Our target is TrkA, a bacterial protein of the Trk potassium uptake system; the sequence we use may cover just one domain. The site is a mostly helical surface, with a hydrophobic middle and charged residues around the rim.

Here is the target: MRIVFVGASELTITTARLLMDRGNEIIIIDSDKNKIEELSENLDCSFLHGDGSHPQILREADPKHTDILFCLTDNDQNNIIAALVGRTLGFKRVVLNIHEWEFENICLELGLEDIIIPSRTISRYLADMVAGVDILELSTVMKGEARFYTFTIDQEHTHQTIDDLELPDQARAIFFYRDGDFFLTEKDIKLQEGDELVLICHSEVLDKLKEKFSPSQTASNHNHDTQEQSSGKE

And here is the starting design, an 84-residue minibinder: MSETERQKIRRRAEIRQAQIDIGLYKRIKANIFARYIARNARLGSGRERRENKARYQYHDAVVNKILDTAYELLEVLQEELRAL

Predicted structure:
Amino acid sequence: MRIVFVGASELTITTARLLMDRGNEIIIIDSDKNKIEELSENLDCSFLHGDGSHPQILREADPKHTDILFCLTDNDQNNIIAALVGRTLGFKRVVLNIHEWEFENICLELGLEDIIIPSRTISRYLADMVAGVDILELSTVMKGEARFYTFTIDQEHTHQTIDDLELPDQARAIFFYRDGDFFLTEKDIKLQEGDELVLICHSEVLDKLKEKFSPSQTASNHNHDTQEQSSGKE
Amino acid sequence: MSETERQKIRRRAEIRQAQIDIGLYKRIKANIFARYIARNARLGSGRERRENKARYQYHDAVVNKILDTAYELLEVLQEELRAL
Repeated sequence: MRIVFVGASELTITTARLLMDRGNEIIIIDSDKNKIEELSENLDCSFLHGDGSHPQILREADPKHTDILFCLTDNDQNNIIAALVGRTLGFKRVVLNIHEWEFENICLELGLEDIIIPSRTISRYLADMVAGVDILELSTVMKGEARFYTFTIDQEHTHQTIDDLELPDQARAIFFYRDGDFFLTEKDIKLQEGDELVLICHSEVLDKLKEKFSPSQTASNHNHDTQEQSSGKE
Repeated sequence: MSETERQKIRRRAEIRQAQIDIGLYKRIKANIFARYIARNARLGSGRERRENKARYQYHDAVVNKILDTAYELLEVLQEELRAL
């Protein structure tokens, strides 16, 4: 694929390396000429010097032959502007990040479909880490629709077996931690409060698992993760 | 058809799209103001009204920058067409 980035942020550089390793053509637009010169010594892709929110620079990136435009600067206003100009110039797909959550509604009204809010994703990960979950290490090996899901056994599920949890057919328990010690799941194991259970599952059951086993200490958050299967999504 | 004629057709299509987009952005600006007025009427405290006004002003400033950029884009496209 041919992929254009606006802004040579750390997110851009990290993502560009992964995509180049997969055989994609990468162009990075940045307004800092010294930054481009430094990156060109270590990153084997094309660079454009200029303001990526300006039409002339985006036109030089050849919108009609570009599969994705990523707008990943540190400035939300510039990302929104670059995304809108890029859409007008004919980029097939435009993706932007925003840092201020209030901008999400404006972006949706503007017809921007692909919005990344890194702080929302990172805060969920950090909250899971406090609950004794380390998703990042496991996710590096996952492909396609396979996912890990983990939760801590509460008092409601104490003394239950794995079968008593009534997991979806596309979810299976693999192992758990008890007082920091690793144990493989066994058919007859009795779960205890504080056990950190790890499941492998299909991504389509993630919402069901989150609804059933998500911590209940913040009572209102159960209403925010309403699981509804979208039929006909492909 | 010549390459120059293909470029003219493409430029005209881009100009039409930019004009449509400006119209959309103006409607969004009007909708942001209308929502601000409606929300302000429901708020009971002066603090809440000041916070709502600050939020409106910030969103309105963003849409104004979008409109400014959209007019600049339209100008650039029109100049490129004249040069063909």

Every structure and every verdict on binding here comes from prediction, and none from measurement.

The binder lays two helices across the site. Its Tyr25, on the first helix, and Ile66, on the second, meet the target's Leu84 in the middle. At the rim, binder glutamates pair with the target's Arg59, and binder arginines with its Glu102 and Glu109. We compare each mutant with the baseline, meaning the best design so far.

We begin with K65S. The binder's Lys65, on the second helix, hydrogen-bonds to the target's Gln77 and lies against its Ile81. The predicted effect is negative. The mutant cannot be placed reliably on the target, so we have no new contacts to read, but serine is probably too short to do either of the lysine's jobs.

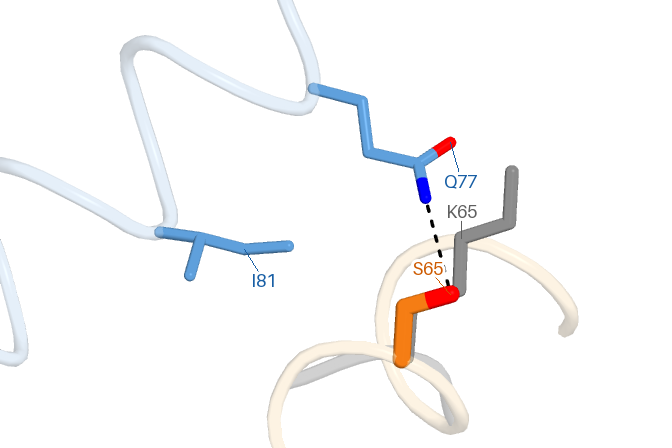
K65S beside the target's Gln77 and Ile81, with the old side chain in gray, the new one in orange and target residues in blue. These views use one predicted model apiece and draw its polar contacts as dashes; only those that persist from model to model count as bonds in the text.

Next we take R55Y and E80Q together, both on the second helix. The binder's Arg55 rests against the target's Glu102 and forms a salt bridge with it, while its Glu80 pairs with the target's Arg59. This mutant has a negative predicted effect, and its position on the target is uncertain. Giving up complementary charges at both ends of the site is a plausible cause, though we cannot divide the blame between the mutations.

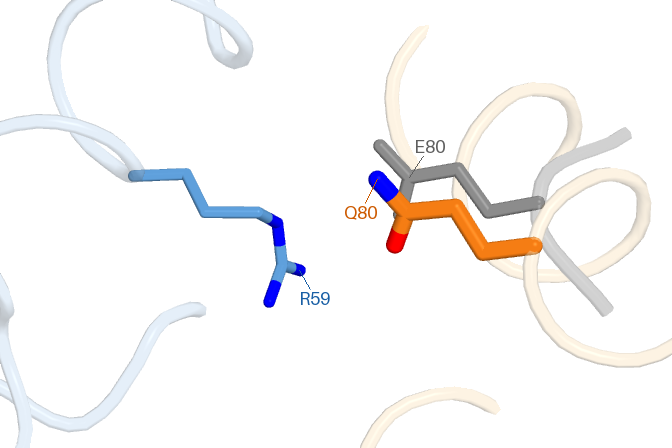
The E80Q mutation, shown with the target's Arg59.

Now consider V76M. Val76 sits on the binder's second helix and has no consistent partner on the target. Here the predicted effect is strongly positive, and Met76 joins the baseline. The methionine reaches the target's Pro55 and Gln56. Its neighbours gain as well: the binder's Thr69 and Glu72 now meet Pro55, and its Leu73 meets the target's Leu89. A longer, flexible, nonpolar side chain seems to span a gap that valine leaves open, helping this stretch of helix settle.

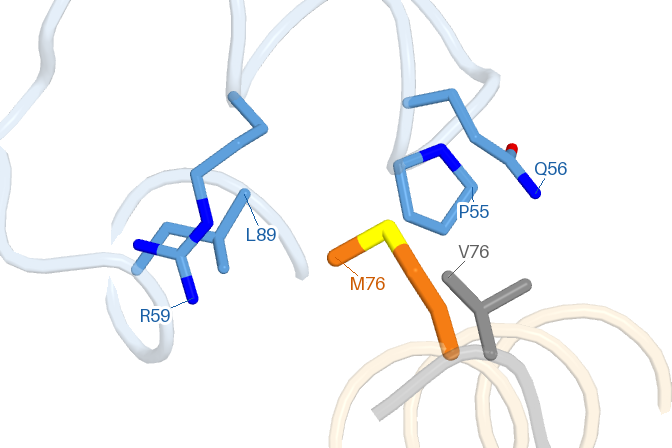
V76M among the target's Pro55, Gln56, Arg59 and Leu89.

On that baseline we combine R35N and K65I. Arg35, on the binder's first helix, makes a salt bridge with the target's Glu109, while Lys65 at this point only grazes the target's Ile81. The predicted effect is negative, and large. Ile65 does rest on Ile81, but Asn35 finds no lasting partner. The binder also loses the bridge from its Arg55 to Glu102, and the packing of its Tyr58 on Glu100 and its Ile66 on Ile80. Poorer pairing with the target's acidic rim may be responsible, but neither mutation is tested alone.

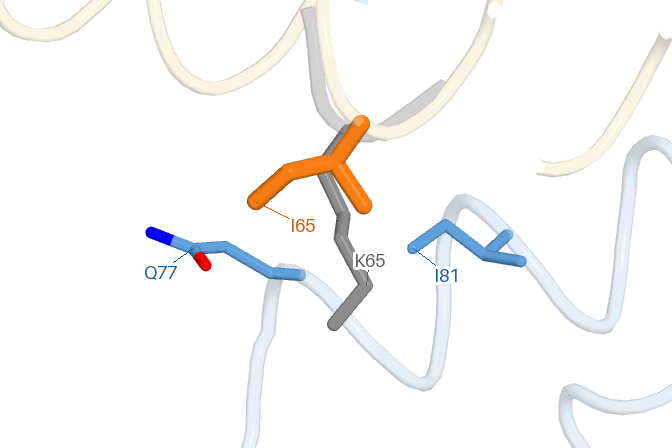
The K65I mutation, with the target's Gln77 and Ile81.

What about I66T? Ile66 lies at the centre of the binder's contact face, against the target's Ile80 and Leu84. We get a strongly negative predicted effect. Thr66 keeps Leu84 but lets go of Ile80, which the binder's Val62 picks up, and Tyr58 comes away from the target's Glu100. The likely trouble is that threonine is smaller and brings a hydroxyl into a hydrophobic patch.

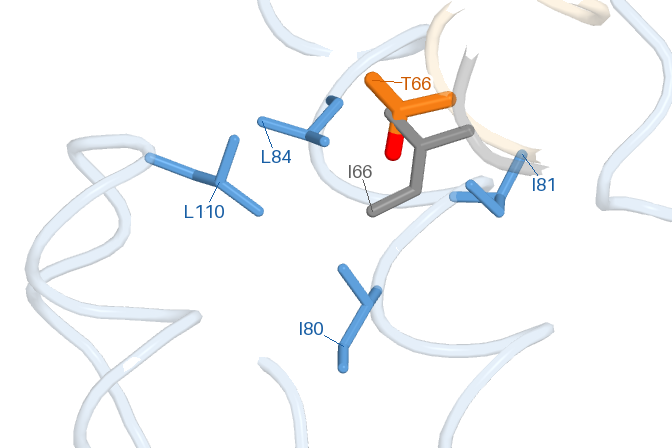
I66T facing the target's Ile80, Ile81, Leu84 and Leu110.

Two turns along the helix, we try L73K. The binder's Leu73 nestles among the target's Pro55, Val85, Thr88 and Leu89. The predicted effect is strongly negative. No dependable bound arrangement emerges, so we reason from the baseline: lysine would have to bury a charge in a largely nonpolar hollow, which is usually costly.

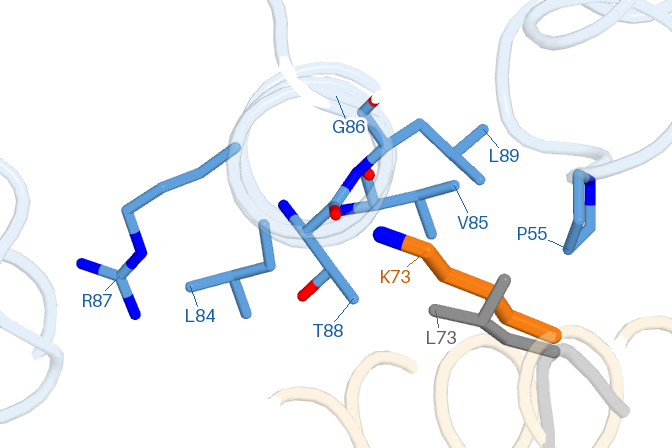
L73K laid onto the baseline's pose, near the target's Pro55, Val85, Thr88 and Leu89.

With I66K we return to the binder isoleucine that covers the target's Ile80 and Leu84. This predicted effect is also negative by a wide margin, and the mutant has no trustworthy placement. Taken with the threonine result, it suggests that this spot needs a hydrophobic side chain and tolerates neither a small polar group nor a long charged one.

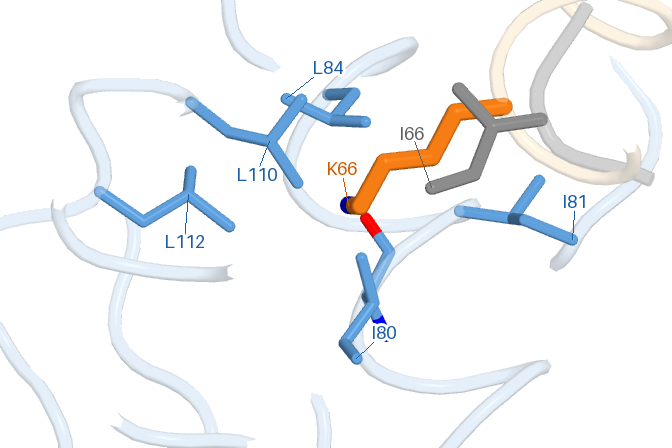
I66K superimposed on the baseline's pose, with the target's Ile80, Ile81, Leu84, Leu110 and Leu112.

Our next mutation is E72Y, on the second helix, where the binder's Glu72 touches the target's Pro55. The predicted effect is about neutral, so we keep the glutamate. Tyr72 touches the same proline and finds nothing more. Presumably this position lies at the edge of the interface, where either side chain can supply a little packing.

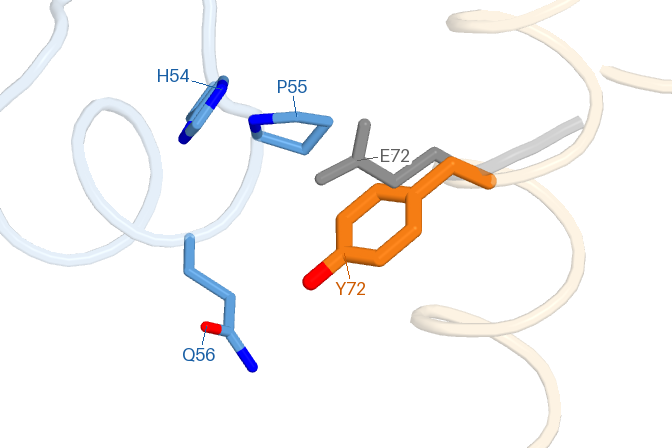
E72Y alongside the target's His54, Pro55 and Gln56.

Over on the first helix, we make E14N. The binder's Glu14 forms salt bridges with the target's Arg59 and Lys64. The prediction is a negative effect. Asn14 holds no regular contact with the target, so it appears that the short, neutral side chain gives up the charge pairing and offers nothing in exchange.

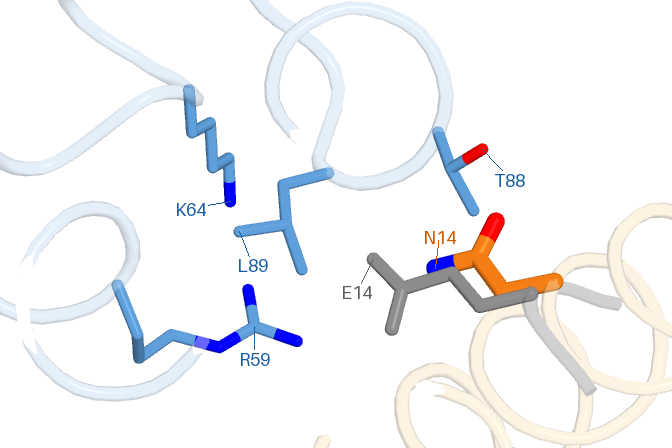
E14N with the target's Arg59, Lys64, Thr88 and Leu89.

Further along that helix comes I28V. The binder's Ile28 leans on the target's Glu109 and Leu110. The predicted effect is positive, and we carry Val28 forward with Met76. Valine keeps the same partners, while the binder's Leu24 now reaches the target's Leu110 and its Ile32 reaches Ile106; its Glu72 slips off Pro55. One reading is that trimming a single carbon lets the neighbouring turns of the helix lie closer to the target.

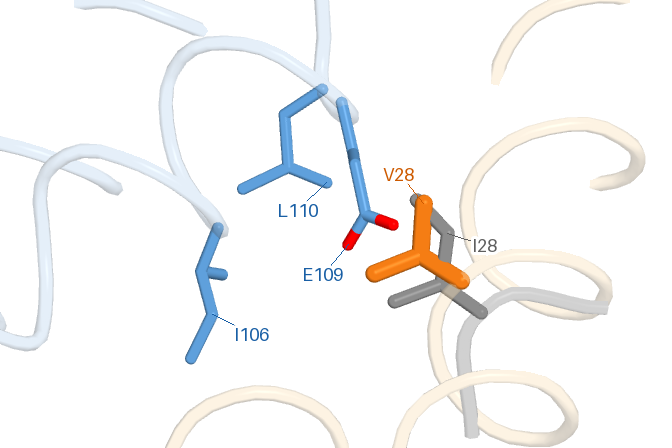
I28V next to the target's Ile106, Glu109 and Leu110.

Then we have E80Y, which changes the second-helix glutamate that pairs with the target's Arg59. Its predicted effect comes out negative. Tyr80 lies against Arg59 and hydrogen-bonds to it, but the salt bridge is gone. The binder's Glu14 loses its own bridge to that arginine, and its Tyr58 leaves the target's Glu100. A neutral ring seems a poor substitute for a negative charge here, even when it makes contact.

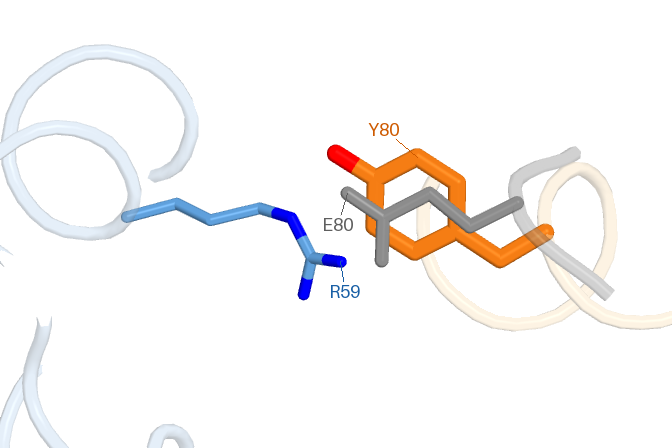
E80Y and the target's Arg59.

In R35P we alter the first-helix arginine that bridges to the target's Glu109. A negative effect is predicted. Pro35 has no stable contact with the target, and the binder's Tyr58 again parts from Glu100. The missing salt bridge would fit both this mutant and the earlier one carrying Asn35, although proline may also disturb the helix, since it lacks a backbone hydrogen-bond donor.

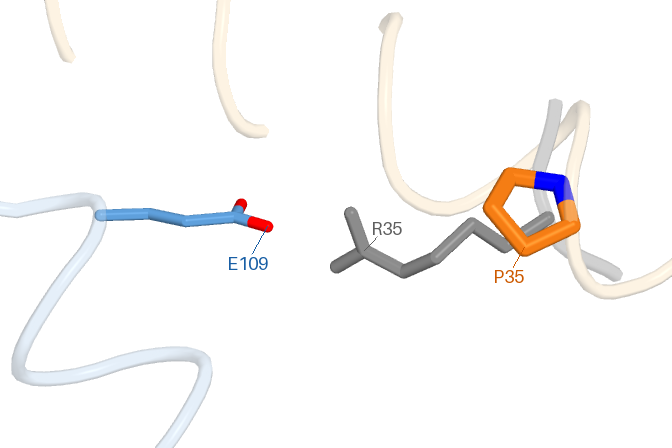
R35P opposite the target's Glu109.

With E14L we revisit the binder's Glu14, still paired with the target's Arg59 and Lys64. The predicted effect is essentially neutral, and the baseline stands. Leu14 settles against the target's Leu89, and the binder's Met76 gains contact with Arg59. Compare this with asparagine: both mutations remove the charge, but leucine apparently makes up for it with hydrophobic packing.

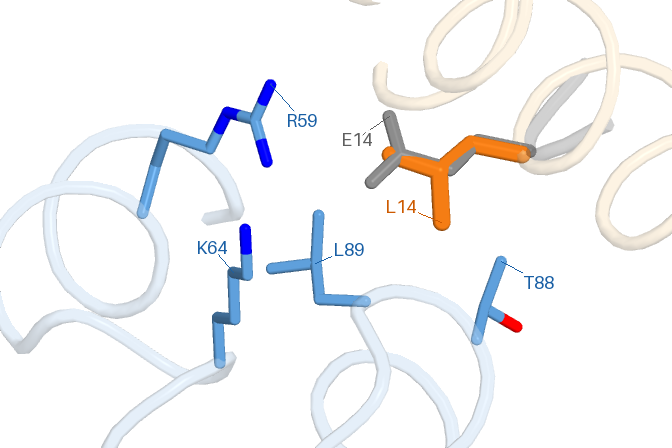
E14L amid the target's Arg59, Lys64, Thr88 and Leu89.

Now take two neighbours on the second helix, V62L and V63M. The binder's Val62 sits against the target's Gln77 and Phe103, while Val63 has no persistent contact. Together their predicted effect is positive, and both enter the baseline. Leu62 keeps the valine's partners, and Met63 just brushes the target's Ile106 and Leu110. The binder's Lys65 trades its packing on Gln77 and Ile81 for a hydrogen bond to Gln77, its Met76 gains Arg59, and its Ile66 loses Ile80. The larger side chains may fill this part of the interface better, but we cannot credit either one separately.

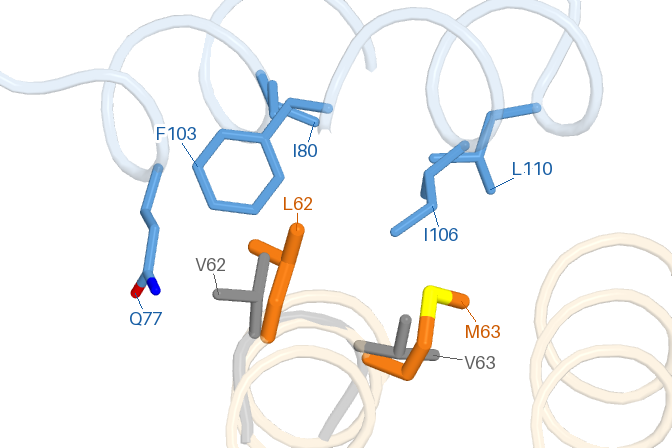
V62L and V63M with the target's Gln77, Ile80, Phe103, Ile106 and Leu110.

We turn to L73N, at the binder leucine surrounded by the target's Pro55, Val85, Thr88 and Leu89. The result is a large negative predicted effect. Asn73 retains only Pro55, and the binder's Glu14 loses its bridge to the target's Arg59. Asparagine branches much as leucine does, but it is smaller and polar. As with lysine, the likely problem is a polar group in a hollow suited to hydrocarbon.

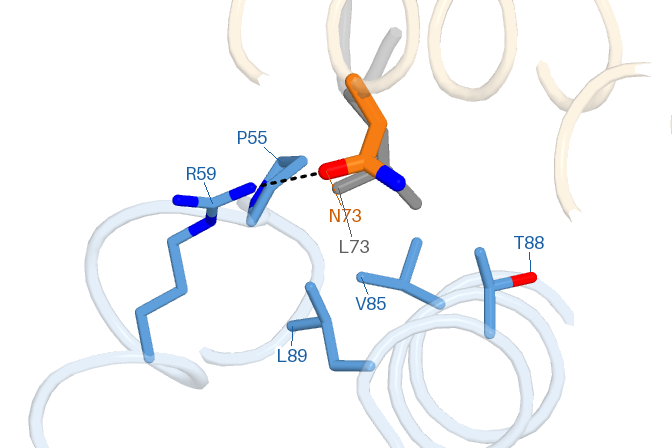
L73N among the target's Pro55, Arg59, Val85, Thr88 and Leu89.

That leaves us with the best design overall, which carries I28V, V62L, V63M and V76M and is predicted to be a far better binder than the start.

Its sequence is: MSETERQKIRRRAEIRQAQIDIGLYKRVKANIFARYIARNARLGSGRERRENKARYQYHDALMNKILDTAYELLEMLQEELRAL

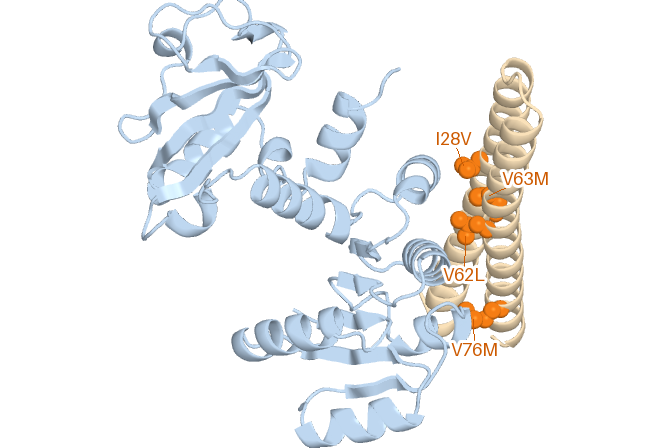
The whole final complex, with the target in pale blue, the binder in pale orange and the side chains that differ from the start as orange spheres.

So what does this target want from a binder? The predictions favor a hydrophobic core along the binder's second helix: Ile66 against the target's Leu84, Leu73 in the hollow by Pro55 and Val85, and a long side chain like Met76 reaching Pro55 and Gln56. They also favor Leu62 and Met63 as a pair. Bigger is not always preferred, since at binder position 28, facing the target's Glu109 and Leu110, valine comes out ahead of isoleucine.

Around the rim, the predictions favor complementary charges, with the binder's Arg35 facing Glu109 and its Glu80 facing Arg59, along with the reach of Lys65 toward the target's Gln77. Binder position 14 can use either a glutamate for salt bridges or a leucine for packing, and position 72 accepts glutamate or tyrosine. What they count against is dropping a rim interaction without an adequate replacement and, above all, putting a polar or charged side chain at binder position 66 or 73.